Q: How does a binder grip a site that mixes an oily patch with a serine-rich strand and scattered charges? The target is a portion of human spectrin beta chain, non-erythrocytic 5 (SPTBN5), and the binder is a nanobody.

Target sequence: TPTMEGSLEFKQHLLPGGRQPSSSSWDSCRGNLQGSSLSLFLDERMAAEKVASIALLDLTGARCERLRGRHGRKHTFSLRLTSGAEILFAAPSEEQAESWWRALGSTAA

Starting nanobody: DVQLVESGGGLVQPGGSLRLSCAASGRTFSSYAVGWFRQAPGKEREFIGAISWRGGSTYYAVSEKGRFTISRDNSKNTLYLQMNSLRPEDTAVYYCAAKSGFTWELPTEYDYWGQGTLVTVSS

Folding the sequences together gives this model.
């Protein structure tokens, strides 16, 4: 049973080493947080089948912050990995963004 | 799993253009980010660029000067590299590769590789 799951949008803000990508735009996924691992799937069908995740992120040592920045989305938070990569996430509502932020923050610490 | 096969390499004159294709087989191509690398004789494998799962984001090597464009067509399970203004120093074996996750430039992060296609730029 996952600690948290749901629809998210994501965007790579910083690459490993802290460099910016050449271009980046928001994309959709289904997130599944289980233990210290966050799995991202392209859509609900892929998530239900639990195959071919687009990413499996180990959250050990990561930092999670709530954002109020203008990245084209309202209900955002960021995940900064130990590699220096930073992924922005947007949830469908402020309540869900808060829930994700709390769940990810407690896992990453 | 995914299998990758590059095509479109060959001999081209300096200043010319060439379009490489990378055909994927497997049910999950759209779940992989994909990229292009090249390796000239006696050199290390060099990152060219990568493209996200649905093609909304691209990541080119810092040294890339805008002569190359990466694209993908998930309905055809194909990745492309458009190369323009080719120079003799672009002579190399070109590889496509697929991975999951958010690390783009490191060859060790790519799990699946094609066998390569040779591009020779010469008069």
């Amino acid at each position: 049973t996952p600690t948290m799951e749901g629809s998210l949008e994501f965007k790579q803000h910083l690459l490993p080493g802290g460099r910016q990508p050449s271009s980046s735009s928001w994309d959709s996924c289904r997130g599944n947080l289980q233990g210290s691992s966050l799995s991202l799937f392209l859509d609900e069908r892929m998530a239900a089948e639990k195959v071919a995740s687009i990413a499996l992120l180990d959250l050990t040592g990561a930092r999670c912050e709530r954002l109020r920045g203008r990245h084209g989305r309202k209900h955002t938070f960021s995940l900064r990995l130990t590699s220096g990569a930073e992924i922005l996430f947007a949830a469908p509502s402020e309540e869900q963004a808060e829930s994700w932020w709390r769940a990810l923050g407690s896992t990453a610490a | 799993d995914v299998q990758l096969v590059e095509s479109g390499g060959g001999l081209v004159q300096p200043g010319g253009s060439l379009r490489l294709s990378c055909a994927a087989s497997g049910r999950t191509f759209s779940s992989y980010a994909v990229g292009w690398f090249r390796q000239a004789p006696g050199k290390e494998r060099e990152f060219i660029g990568a493209i996200s799962w649905r093609g909304g984001s691209t990541y080119y090597a810092v040294s890339e000067k805008g002569r190359f464009t990466i694209s993908r067509d998930n309905s055809k399970n194909t990745l492309y590299l458009q190369m323009n203004s080719l120079r003799p120093e672009d002579t190399a074996v070109y590889y496509c590769a697929a991975k999951s996750g958010f690390t783009w430039e490191l060859p060790t992060e790519y799990d699946y590789w094609g066998q390569g296609t040779l591009v020779t730029v010469s008069s």

A: It has to cover the nonpolar surface while giving partners to the polar groups it buries. All structures and binding effects here are computed, not measured. Numbering runs sequentially along each chain, with no antibody scheme.

At the start, binder Phe102 in CDR3 nestles among target Phe10, Gln12, Leu40, Ala55, Leu57 and Ile87. CDR2 hydrogen-bonds along the target's serines, and its Arg54 pairs with target Asp27. Each round modifies the best design so far, called the parent.

Q: Were the binder to carry Thr103Pro and Trp104Phe, how would it fare?

A: Likely worse than the parent, so neither is kept. In CDR3, Thr103 grazes target Pro16, whereas proline grazes Gln12 and Leu15. Binder Trp104 lies against target Gln12 and hydrogen-bonds to it; phenylalanine has no side-chain donor and rests on Pro16 instead. Binder Phe102 also loses target Leu40. The missing hydrogen bond is a plausible cost, though proline may also constrain the loop.

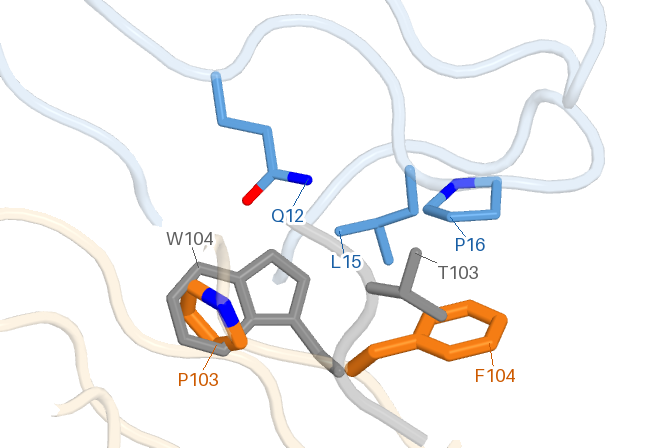
Trp104Phe and Thr103Pro beside target Gln12, Leu15 and Pro16, with old side chains gray, new ones orange and target residues blue. Here and below, any dashes link polar atoms that lie close in one sampled model; the description keeps to bonds found in a majority of the models.

Q: Does a variant with Arg27Phe and Val34Met retain, exceed or fall short of the parent's binding?

A: It is predicted to fall short, and the parent stands. Neither CDR1 position holds a steady target contact before or after. Elsewhere, contacts shuffle: binder Val62 leaves target Arg19, for instance, while binder Tyr59 gains a hydrogen bond to it. These shifts do not clearly explain the decline.

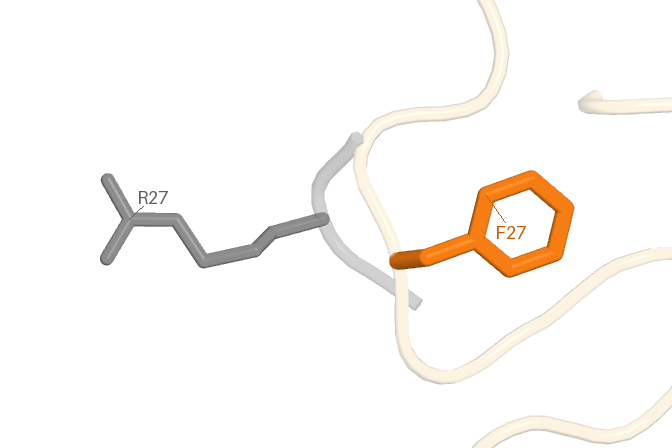
Arg27Phe, with the old binder laid onto the new pose and no target residue near enough to draw.

Q: How does a variant with Thr58Lys, Thr103Tyr and Glu105Tyr bind?

A: More weakly than the parent, by prediction, so it is dropped. In CDR2, Lys58 preserves backbone pairing but lacks threonine's side-chain hydrogen bond to target Ser23. In CDR3, Tyr103 trades a brush with target Pro16 for packing against Leu15, and Tyr105 merely leans on target Arg19, where glutamate forms a salt bridge. The new packing may not repay the lost polar bonds.

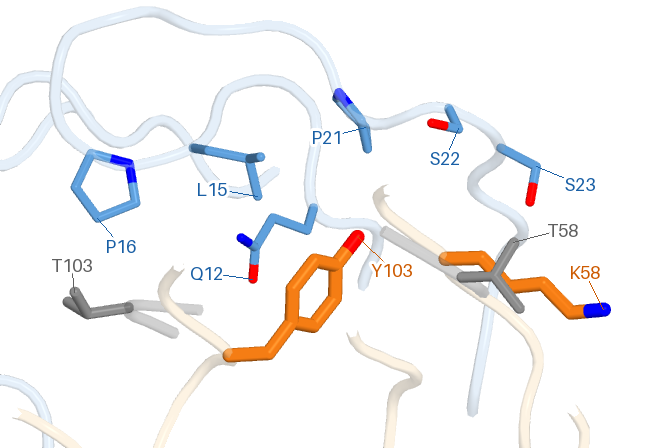
Thr58Lys and Thr103Tyr with target Gln12, Leu15, Pro16, Pro21, Ser22 and Ser23.

Q: Suppose the binder carries Arg27Phe, Val34Met and Ala50Gly. How would it fare?

A: Likely better, and this becomes the parent. None of these positions steadily touches the target in either form, though the backbone of binder Tyr60 gains a hydrogen bond to target Arg19. Since the CDR1 pair fares worse without it, Ala50Gly in CDR2 makes the difference in this background. Removing a methyl group may let the loops settle differently.

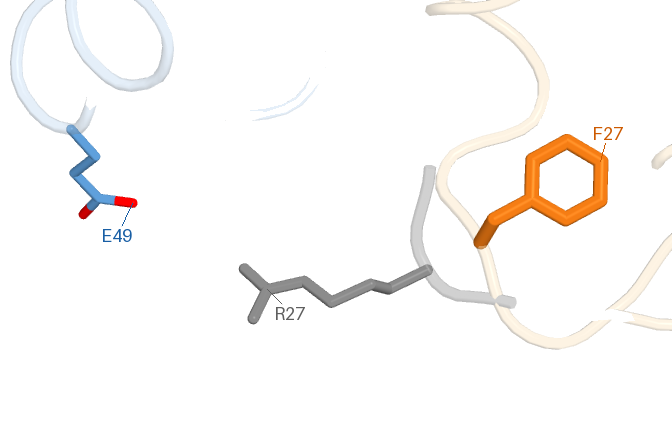
Arg27Phe with target Glu49.

Q: With Thr28Leu and Thr58Asn, does binding match, exceed or fall short of the parent's?

A: It is expected to fall short, so both are discarded. In CDR1, Leu28 packs against target Met46, which threonine only skims. In CDR2, Asn58 keeps the backbone bonds but loses the side-chain bond to target Ser23, and binder Tyr60 loses its packing on Ser22 and its bond to Arg19. Lysine forfeits the same Ser23 bond, suggesting that threonine's short hydroxyl-bearing side chain suits this spot, although neither substitution is tested alone.

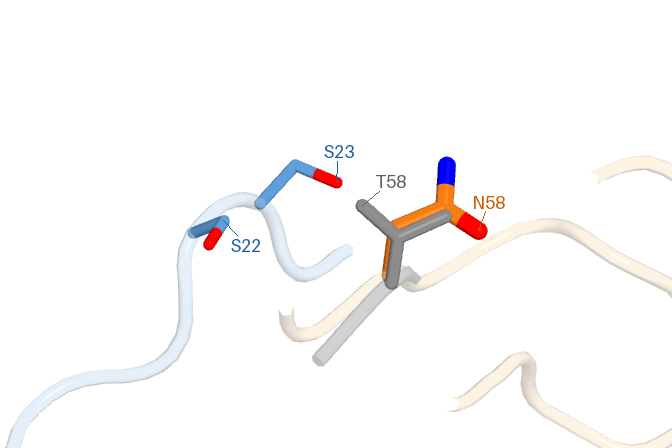
Thr58Asn beside target Ser22 and Ser23.

Q: Describe the binding with Ser30Arg, Ser57Thr and Ser100Thr.

A: It is modelled as tighter, and all three pass into the new parent. In CDR1, Ser30 hardly reaches target Leu42; arginine lies against it and forms a salt bridge with target Asp43, despite the like charge of nearby Arg45. In CDR2, Thr57 keeps the hydrogen bond to target Ser24, gives up the one to Ser25 and shifts its packing from Ser24 to Pro21. Binder position 100 rests on target Ile54 either way. Longer reach and added methyl groups may fill the interface better, but the credit cannot be divided.

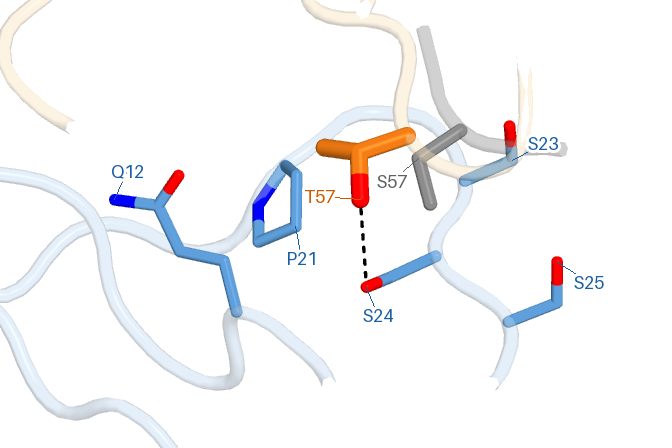
Ser57Thr among target Gln12, Pro21, Ser23, Ser24 and Ser25.

Q: How would the binder fare with Thr28Leu, Met34Val and Glu64Val?

A: Likely on par with the parent, which stays. Binder Thr28 rests on target Ala52 in this parent, and leucine moves to Met46, perhaps an even exchange. Position 34 and framework position 64 have no stable target contact with either residue.

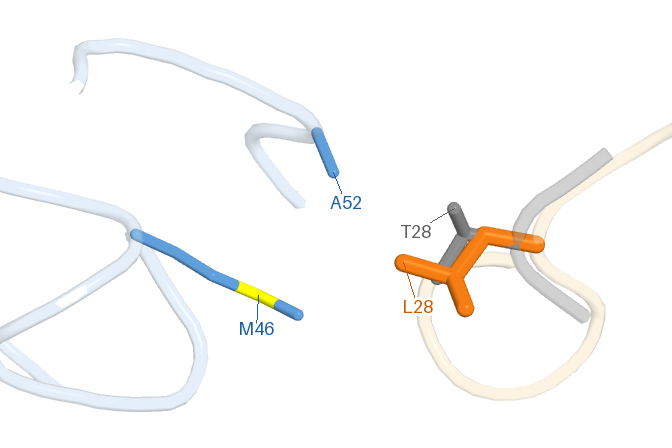
Thr28Leu with target Met46 and Ala52.

Q: Does a variant with Thr28Arg, Arg30Ser and Thr103Val retain, exceed or fall short of the parent's binding?

A: It falls far short in the prediction and is set aside. Binder Ser30 loses the salt bridge to target Asp43 and most contact with Leu42. Binder position 28 shifts from target Ala52 to Met46, and its neighbour Ser31 lets go of Ala52 too. In CDR3, Val103 only brushes target Gln12 and Leu15, where threonine packs against Pro16. A loosened CDR1 is a reasonable explanation, but no single substitution is isolated.

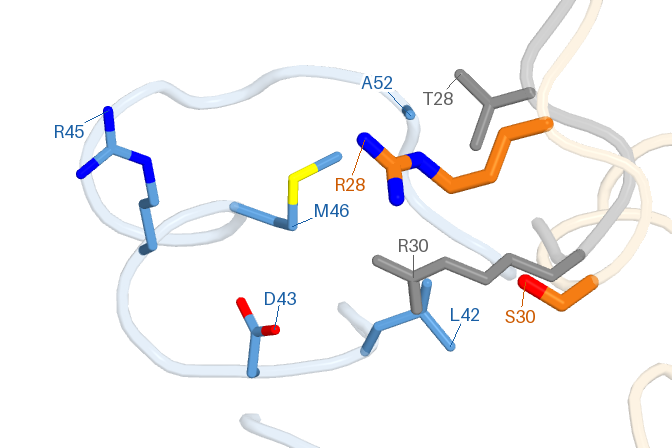
Arg30Ser and Thr28Arg with target Leu42, Asp43, Arg45, Met46 and Ala52.

Q: How does binding compare with Met34Val, Ser52Ala and Thr103Ser?

A: Computed binding is about the same, so the parent remains. Binder positions 34 and 52 make no lasting target contact before or after. Ser103, lacking threonine's methyl group, only grazes target Pro16, which suggests that packing there is dispensable.

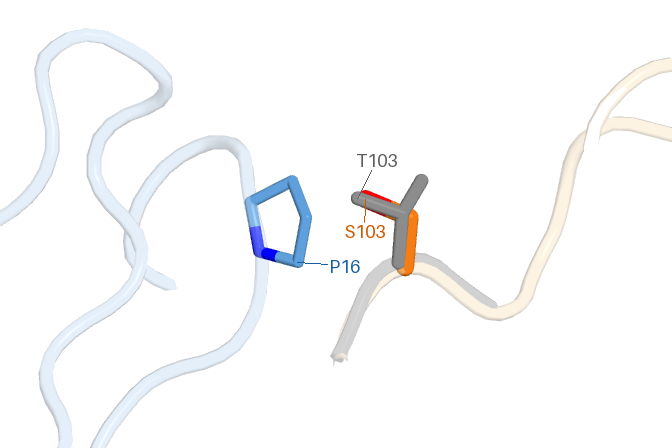
Thr103Ser beside target Pro16.

Q: Were it to carry Met34Val, Glu64Val, Thr103Ser and Thr108Ser, how would it fare?

A: Likely better, and all four enter the new parent. Binder Ser103 again eases away from target Pro16, while positions 34, 64 and 108, the last in CDR3, have no steady target partner in either form. The contacts do not explain this gain.

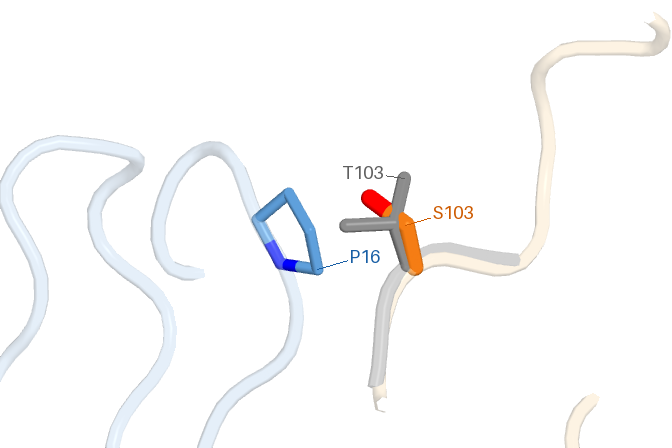
Thr103Ser with target Pro16.

Q: Does Glu109Asp retain, exceed or fall short of the parent's binding?

A: It is predicted to retain it, and is not adopted. This CDR3 side chain shortens and keeps its charge, without engaging the target in either form. Binder Arg30 regains the bridge to target Asp43, absent in this parent's model, and binder Tyr59 picks up target Pro21, with no evident benefit.

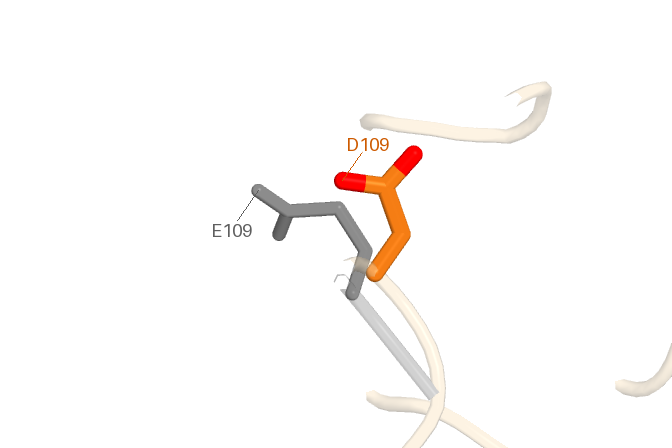
Glu109Asp, with no target residue near enough to draw.

Q: Describe the binding with Thr28Ile, Ser52Ala and Ser108Thr.

A: It is expected to bind much as the parent does, so nothing is carried forward. Binder Thr28 now skims target Met46, and isoleucine only skims Met46 and Ala52, probably burying little extra surface. Binder positions 52 and 108 remain without steady contacts.

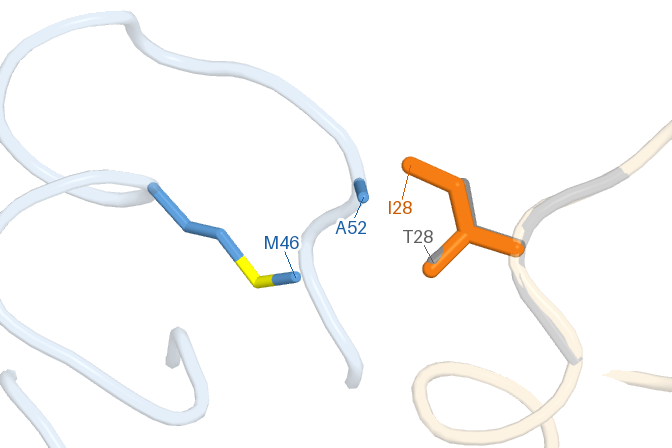
Thr28Ile near target Met46 and Ala52.

Q: How would it fare with Thr28Leu and Ser108Thr?

A: Likely on par, and the parent is kept. Binder Leu28 turns a light touch on target Met46 into packing, but binder Ser31 loses its hydrogen bond to the backbone of target Ala52, so the effects may cancel. Position 108 still has no stable partner, and restoring its threonine again shows no clear cost.

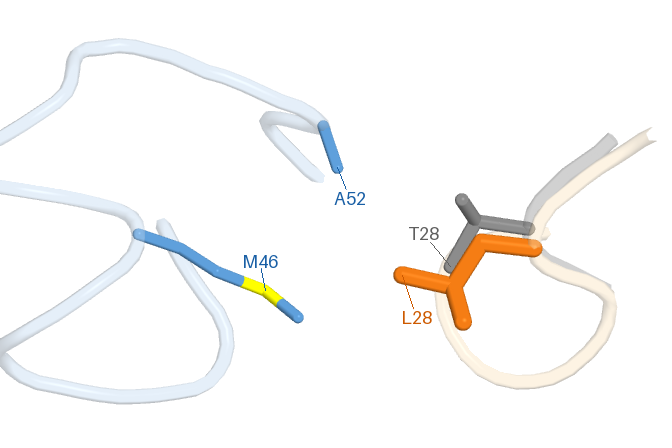
Thr28Leu near target Met46 and Ala52.

Q: Does Trp104Thr retain, exceed or fall short of the parent's binding?

A: Its predicted binding falls far short, and the parent stands. In CDR3, Trp104 hydrogen-bonds to target Gln12 and lies against Leu15, whereas threonine scarcely reaches Pro16. Binder CDR1 contacts also shift, with Arg30 leaving target Leu42 for Asp43 and Ser31 leaving Ala52 for Ile54. Made alone, this substitution accounts for the loss, probably because the indole supplies both a broad surface and a well-placed donor.

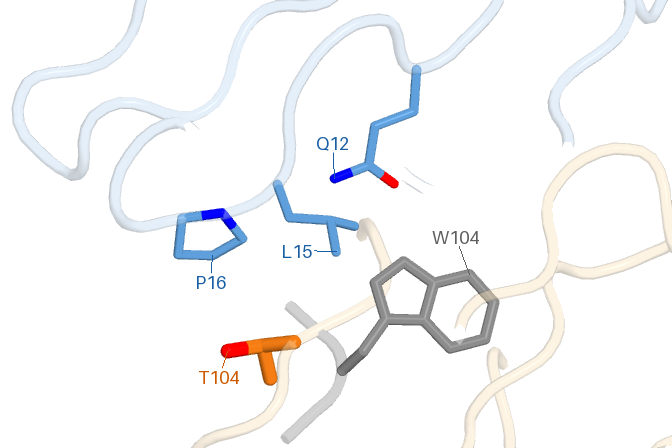
Trp104Thr with target Gln12, Leu15 and Pro16.

Q: Which design is best overall?

A: The one from round ten, predicted to bind far better than the start. It carries Arg27Phe, Ser30Arg, Ala50Gly, Ser57Thr, Glu64Val, Ser100Thr, Thr103Ser and Thr108Ser, with position 34 back at valine.

Its sequence: DVQLVESGGGLVQPGGSLRLSCAASGFTFRSYAVGWFRQAPGKEREFIGGISWRGGTTYYAVSVKGRFTISRDNSKNTLYLQMNSLRPEDTAVYYCAAKTGFSWELPSEYDYWGQGTLVTVSS

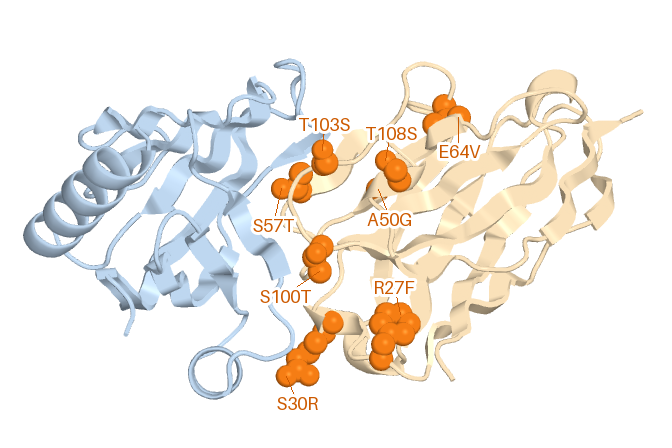
The whole final complex, with the target pale blue, the binder pale orange and side chains that differ from the start as orange spheres.

Q: What does this target want from a binder?

A: The predictions favor aromatic rings on the oily surface, flanked by well-matched polar groups. The clearest case is binder Trp104, serving target Gln12 and Leu15. Binder Phe102 and Trp53 cover the patch around target Phe10, while binder Arg54 and Glu105 meet opposite charges at target Asp27 and Arg19, although these four are never varied.

Along the target's serines, the models favor CDR2 backbone pairing and small hydroxyl side chains, as in Thr57 and Thr58. They also favor designs with binder Arg30 reaching target Leu42, Thr100 against target Ile54, and glycine at position 50, which seems to act indirectly.

Extra hydrophobic bulk at binder position 28 brings no predicted gain. The predictions argue most firmly against shrinking Trp104, and more tentatively, because those substitutions come in groups, against giving up Arg30, Thr58 or Glu105, or putting proline, tyrosine or valine at position 103.